# A nanobody against a Corynebacterium Fe2OG dioxygenase domain-containing protein

Target sequence: MLFDDLPRPAVRVTDGVAHLPGWLPPPRQRDLVERAREIARLVAGTPVAMHRPTVGSGQMSVWMMTLGRFWRTRPYGYVAEVDGTAVPPIPGPWQELAQAAVRAAADVDETLRPWAENFRAEVALVNYYPPGARMGMHVDADEASAAPVVSLSVGDEALFRIGGTQHRNRPWDDIALLSGDLVVFGGPKRRAYHGVPAVRAGTLPDGCGLHEGRLNVTLRQLAD

Starting nanobody: EVQLVESGGGLVQAGDSLRLSCTASGRTFSKYAMAWFRQAPGKEREFVSVIRWSSGSTDYADSVRGRFSISADSAKNTVYLQMNSLKPEDTAVYYCAVNRVEDKVVGPNPFLIDHWGQGTQVTVSS

In silico complex, binder last:
């Protein structure tokens, strides 16, 4: 009680990175989780199922599925169908959330303003982090669009790390993302290396829709 | 809401047997699939076994097939996991889980699970 968390105002972390703590209230957190779970169950056992991607000789610890368009690596390109199975569409309410998120972030960071009234979510990545999972530094480079990335978090606290565009090494900005937090990154940071080096198991709040772990939904525009 | 209570964990020696129980309460689901998962320290939670309430059909992870047996007592809303020929690598917290059968999947992805129990520790010493 006496040691409640310090206030967490919306902030421009650095040029092109807006953090809006608690932007998604608990009922909306539950809705996001429930809808993601419904879709994940619907596509289970199909070519577009939620899965752990292969990296080198191992597998990522994060479970991932794609909505809208699926990134294919052979040959490279976005597709609407994989082996006869349609990629699930982005839910209409998630489109509205993405557009509201970019508008809210643009009030915090001017570099995001060009997209405030015309952002279109065309790809969503749904990432489930079981306890102990993490994601290495990477760049979201598959989309031709310069539009920002909308990132919604539910569940356990995560350390989000974002650096520069030239390499994955220091310096970095580290952001603690709690359940309901919004991050939008774009402008000079649209092609920045970023990752989730740590998730703090057991920190999730009651009523967020998860019993454990972390759900992250990123919403991206594919083309301008 | 559904509540799941596991019991039967403990410390045993390699080669021993142990039986876990999971009792469901709250509401009755004639269309449940009930499952066991386990999580060893520092590892991801993994699927162990599943039973479909209505049909009685079962499935097992390869690592336990032939050693573990899942069964149900519908009168008690209880599922059992009989674990025979235990090995040190079976050491884990064992979690009971439930899904509606129509949701199809009781696989390794824990995100797909409607309800989890609190877990019960099984420790197998060599």
């Amino acid at each position: 009680m006496l040691f409640d968390d310090l206030p967490r105002p919306a902030v421009r972390v650095t040029d092109g990175v807006a953090h809006l703590p608690g932007w998604l209230p608990p009922p909306r957190q539950r809705d996001l989780v429930e809808r993601a779970r419904e879709i994940a169950r619907l596509v289970a056992g199909t070519p577009v199922a939620m899965h752990r991607p292969t990296v080198g000789s191992g597998q990522m610890s994060v479970w991932m599925m794609t909505l809208g368009r699926f990134w294919r690596t052979r040959p490279y390109g976005y597709v609407a169908e994989v082996d006869g199975t349609a990629v699930p569409p982005i839910p209409g309410p998630w489109q509205e959330l993405a557009q509201a998120a970019v508008r809210a972030a643009a009030d915090v960071d001017e570099t995001l303003r060009p997209w405030a009234e015309n952002f279109r979510a065309e790809v969503a990545l749904v990432n489930y982090y079981p306890p102990g999972a993490r994601m290495g530094m990477h760049v979201d480079a598959d989309e031709a669009s310069a539009a920002p990335v909308v990132s919604l978090s539910v569940g356990d606290e995560a350390l989000f790390r974002i650096g520069g565009t030239q390499h994955r090494n220091r310096p970095w900005d580290d952001i603690a993302l709690l359940s309901g937090d919004l991050v939008v990154f774009g402008g000079p940071k649209r092609r920045a290396y970023h990752g989730v080096p740590a998730v703090r198991a057991g920190t999730l709040p009651d009523g967020c829709g998860l019993h454990e772990g972390r759900l992250n939904v990123t919403l991206r525009q594919l083309a301008d | 809401e559904v509540q799941l209570v596991e019991s039967g964990g403990g410390l045993v020696q390699a080669g021993d047997s142990l039986r876990l129980s999971c009792t469901a309460s709250g509401r009755t689901f004639s269309k449940y699939a009930m499952a066991w998962f386990r999580q060893a320290p520092g590892k991801e939670r993994e699927f162990v076994s599943v039973i479909r309430w209505s049909s009685g059909s079962t499935d097992y992870a390869d690592s336990v097939r032939g050693r573990f047996s899942i069964s149900a007592d519908s009168a008690k809303n209880t599922v059992y996991l009989q674990m025979n020929s235990l090995k040190p690598e079976d050491t884990a917290v064992y979690y009971c889980a439930v899904n509606r059968v129509e949701d199809k999947v009781v696989g390794p992805n824990p995100f797909l699970i409607d309800h989890w129990g609190q877990g019960t520790q099984v420790t197998v010493s060599s």

The site includes a target helix carrying A36, R37, A40 and R41, with M50, W63, Y128, L210 and L215 nearby. The binder meets it mainly through CDR3, while its framework residues E44 and R45 form salt bridges with target R52 and E212, respectively. Numbering is sequential along each chain.

Every structure and binding outcome here is computed, not measured. Each mutant alters the binder's CDR3 and is compared with the baseline, the best design so far.

## The loop against the helix and aromatic patch

Binder L112 rests on target A40 and R41, with a backbone hydrogen bond to R41. Is binding diminished in the L112A mutant?

Prediction: Yes, diminished. No reliable pose emerges, and alanine is probably too short to cover this stretch of helix.

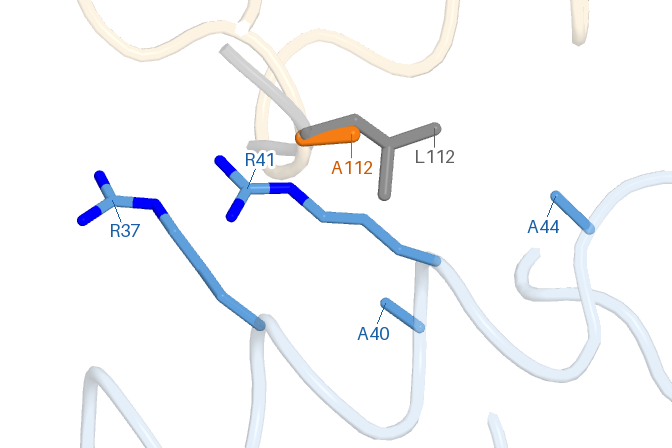
L112A near target R37, A40, R41 and A44, with the old side chain gray, the new one orange and target residues blue. The close-ups each come from a single predicted structure, whose polar contacts are dashed; only those that persist from model to model count as bonds in the text.

Binder K104 has no steady partner, while P110 lies against target W63 and Y128. Is K104T with P110T an upgrade?

Prediction: Yes, an upgrade, and both mutations enter the baseline. T104 makes no steady contact and T110 only grazes target Y128 and E212, so the contacts leave the gain unexplained.

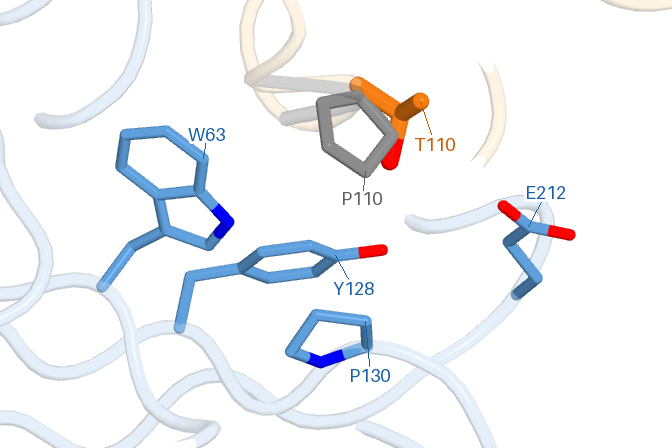
P110T near target W63, Y128, P130 and E212.

Binder N109 leans on target W63, beside the lightly engaged T110. If the binder carried N109D and T110I, would binding get stronger?

Prediction: No, it would weaken instead. D109 meets target M50, and I110 meets W63, Y128 and P130. Binder L112 and D114 lose their polar links to target R41, I113 and D114 gain links to R37, and F111 leaves target L210. This rearrangement may cost more than the new packing returns.

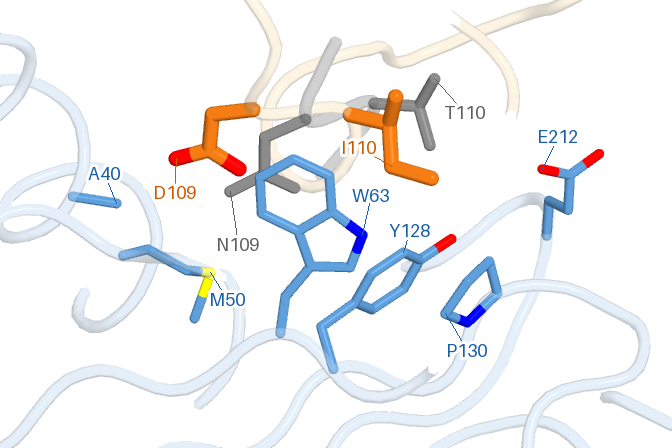
N109D and T110I near target M50, W63, Y128 and P130.

Binder T110 brushes target Y128 and E212, and L112 covers A40 and R41. What's the binding outcome of T110A with L112G?

Prediction: A large reduction, with no dependable pose. Losing leucine is a plausible cause, given L112A, but T110A may contribute.

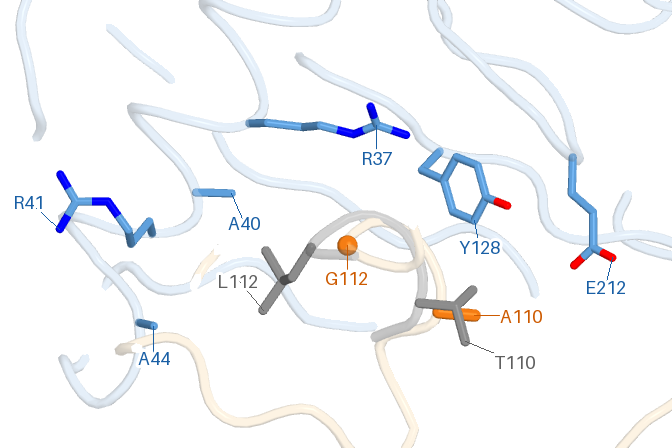
T110A and L112G near target A40, R41, Y128 and E212.

## The hydrophobic pocket and neighboring arginines

Binder F111 nestles among target A36, R37, A40, M50, Y128, L210 and L215, while D114 forms a salt bridge with R41. How would you describe the impact of F111Y with D114P?

Prediction: Strongly negative, most likely. The binder cannot be placed reliably. The pocket may resist a buried hydroxyl, and proline removes a charge while constraining the backbone.

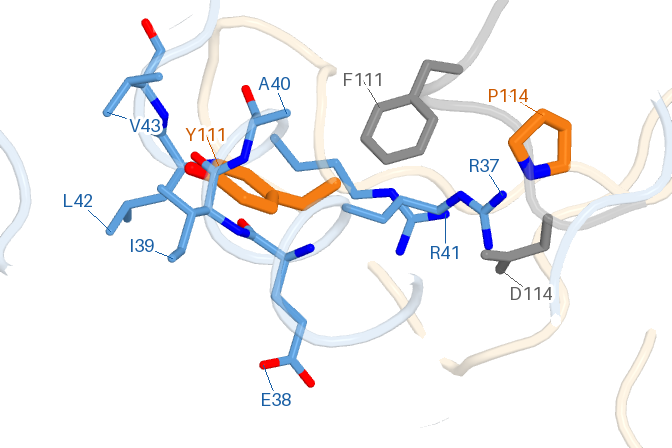
F111Y and D114P laid onto the earlier pose, near target R37, A40 and R41.

With binder F111 still in that pocket and D114 paired with target R41, is binding diminished by F111L with D114K?

Prediction: Yes, greatly diminished, and no clear pose results. Leucine may underfill the pocket, lysine may repel the arginine, or both.

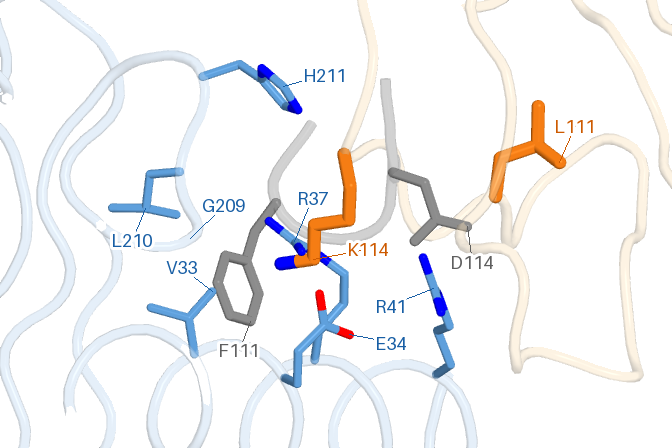
F111L and D114K laid onto the earlier pose, near target R37, R41 and L210.

Next to the D114 salt bridge, binder H115 skims target H211. Is D114P with H115I an upgrade?

Prediction: No, a severe downgrade. The pose is uncertain even with F111 intact. The lost charge is a reasonable suspect, although neither mutation is tested alone.

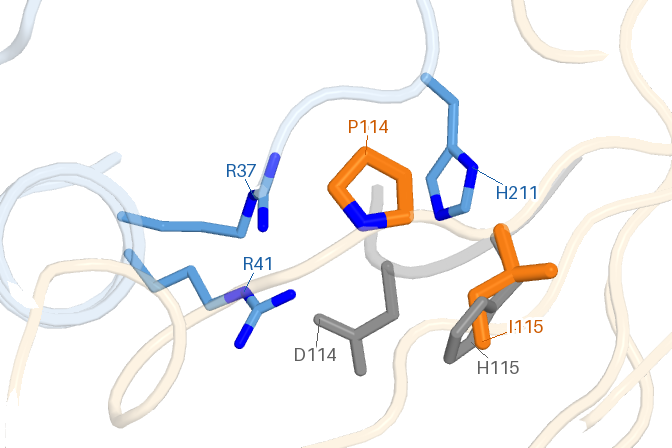
D114P and H115I laid onto the earlier pose, near target R37, R41 and H211.

Binder F111 fills the pocket and makes a backbone hydrogen bond to target R37. If the binder carried F111A alone, would binding get stronger?

Prediction: No, it would weaken sharply, leaving no trustworthy pose. Alanine retains the backbone groups, so the missing ring probably explains the loss.

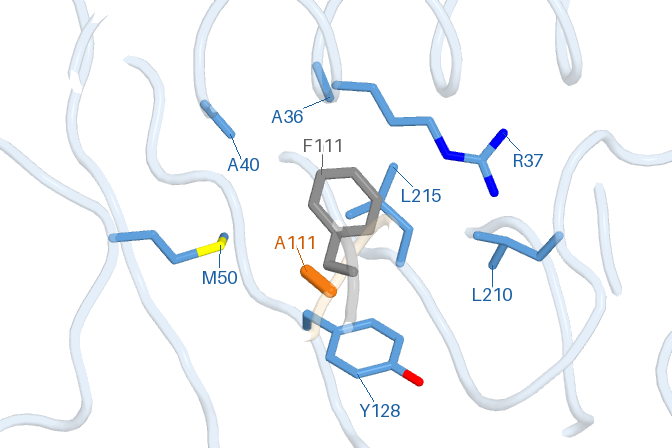
F111A among target A36, R37, A40, M50, Y128, L210 and L215.

## The rim around the helix

Binder R100 has no steady contact, and I113 lightly touches target R37 and R41. What's the binding outcome of R100K with I113F?

Prediction: An improvement, and both join the baseline. K100 grazes target R41, F113 grazes R37, and binder V105 now settles on target A44. The loop may seat better, but neither mutation can be credited separately.

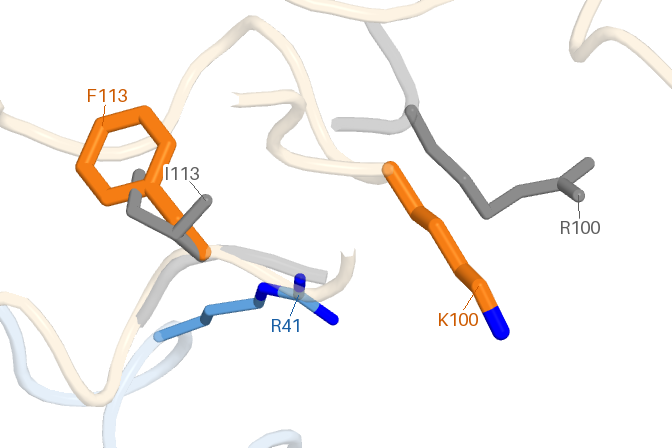
R100K and I113F with target R41.

In this baseline, binder T104 rests against target R41. How would you describe the impact of T104E?

Prediction: Strongly negative, most likely. E104 finds no steady partner and binder L112 loses its packing against R41, although T110 gains a hydrogen bond to target Y128. Threonine's compact fit seems to matter more than an opposite charge near the arginine.

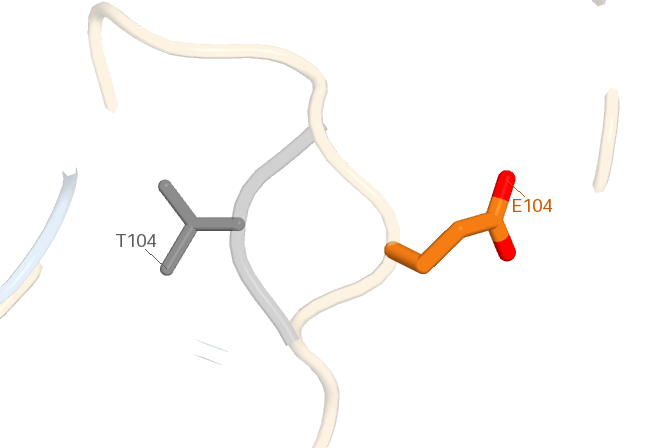
T104E, with the old binder laid onto the new pose and no target residue close enough to draw.

Binder V106 makes no steady contact with the target. Is binding diminished in the V106I mutant?

Prediction: No; it is enhanced, and V106I is carried forward. I106 also lacks a steady partner, binder K100 approaches the like-charged target R41, and L112 loses its packing on R41. These contacts do not explain the gain.

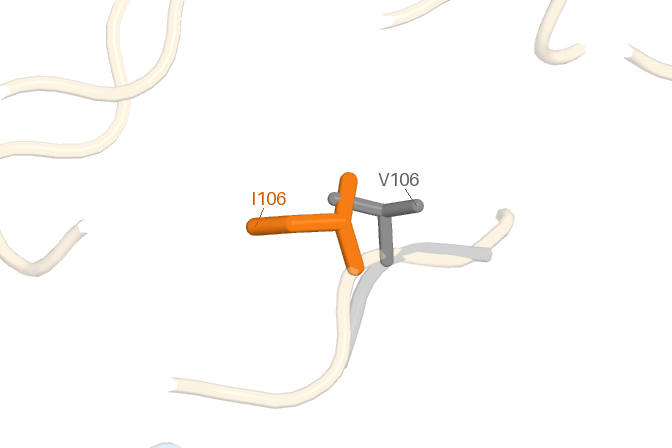
V106I, with no target residue close enough to draw.

## Across the CDR3 contact surface

Binder V105 now lies on target A44 and G45, and D114 bridges both R37 and R41. Is V105P with D114S an upgrade?

Prediction: No, a major downgrade. P105 retains only A44, while S114 touches R37 and hydrogen-bonds to R41. Binder L112 regains its R41 packing and K100 is no longer close to that charge, but losing both salt bridges may outweigh this, and proline may add strain.

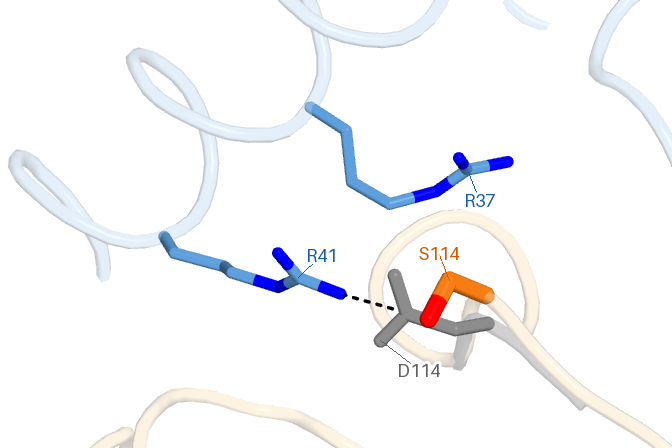
D114S with target R37 and R41.

Binder P108 sits against target W63. If the binder carried P108R, would binding get stronger?

Prediction: No, it would weaken greatly. R108 only brushes W63, and binder T104 loses a hydrogen bond to the backbone of target R41. Proline's rigid ring probably both fits the tryptophan and shapes the loop.

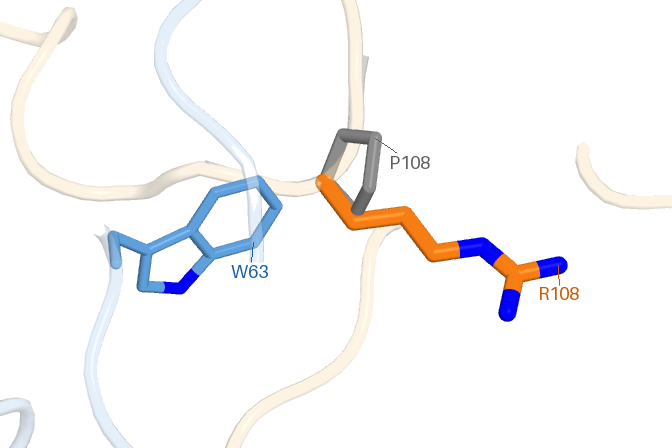
P108R with target W63.

Binder V105 covers target A44 and G45, while F113 just reaches R37. What's the binding outcome of V105N with F113I?

Prediction: A large reduction. N105 makes only glancing contact with A44 and G45, I113 still grazes R37, and binder T104 loses its hydrogen bond. A polar amide may suit this small nonpolar patch poorly, though the reversal at 113 could also matter.

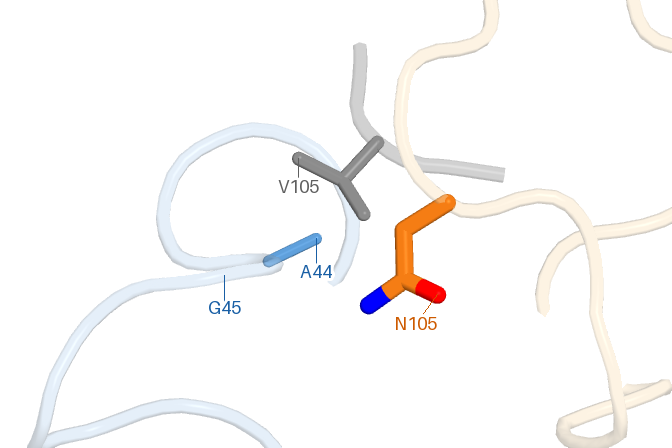
V105N with target A44 and G45.

Binder D114 pairs with target R37 and R41. How would you describe the impact of D114W alone?

Prediction: Strongly negative, most likely. W114 trades both salt bridges for a backbone hydrogen bond to target H211, and binder T104 loses its bond to R41. A need for negative charge would fit every mutant at 114.

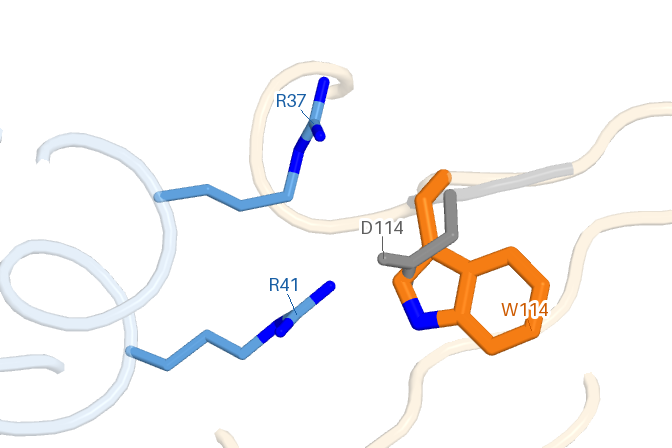
D114W with target R37 and R41.

Binder F111 still occupies the pocket between the target helix and M50, Y128, L210 and L215. Is binding diminished in the F111S mutant?

Prediction: Yes, greatly diminished, with no reliable pose. Small, polar serine presumably cannot replace the ring's hydrophobic packing.

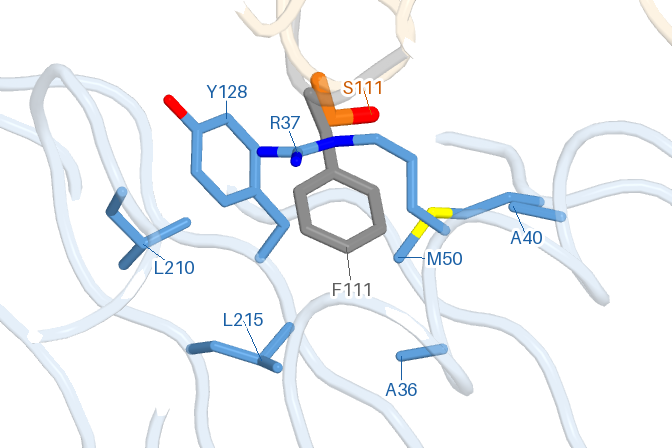
F111S laid onto the earlier pose, among target A36, R37, A40, M50, Y128, L210 and L215.

## The whole interface

The best design carries R100K, K104T, V106I, P110T and I113F, and is predicted to bind far better than the start.

Final nanobody: EVQLVESGGGLVQAGDSLRLSCTASGRTFSKYAMAWFRQAPGKEREFVSVIRWSSGSTDYADSVRGRFSISADSAKNTVYLQMNSLKPEDTAVYYCAVNKVEDTVIGPNTFLFDHWGQGTQVTVSS

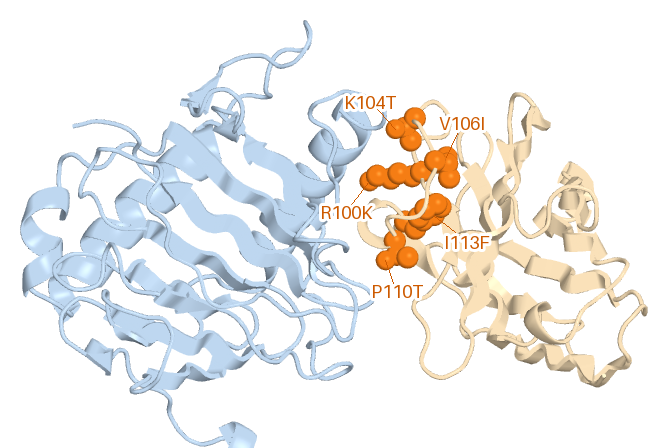
The final complex, with the target pale blue, the binder pale orange and side chains that differ from the start as orange spheres.

The predictions favor a binder with phenylalanine at 111 in the hydrophobic pocket, leucine at 112 over target A40, and aspartate at 114 pairing with target R37 and R41. Around these, they favor proline at 108 against target W63, threonine at 104 beside R41 and, less certainly, valine at 105 on A44 and G45. The framework salt bridges persist but are untested.

They disfavor shrinking binder 111 or 112, removing the negative charge at 114, and placing glutamate at 104 or arginine at 108. The predicted gains come from positions with little direct contact once mutated, which suggests keeping the anchors and varying the loop around them.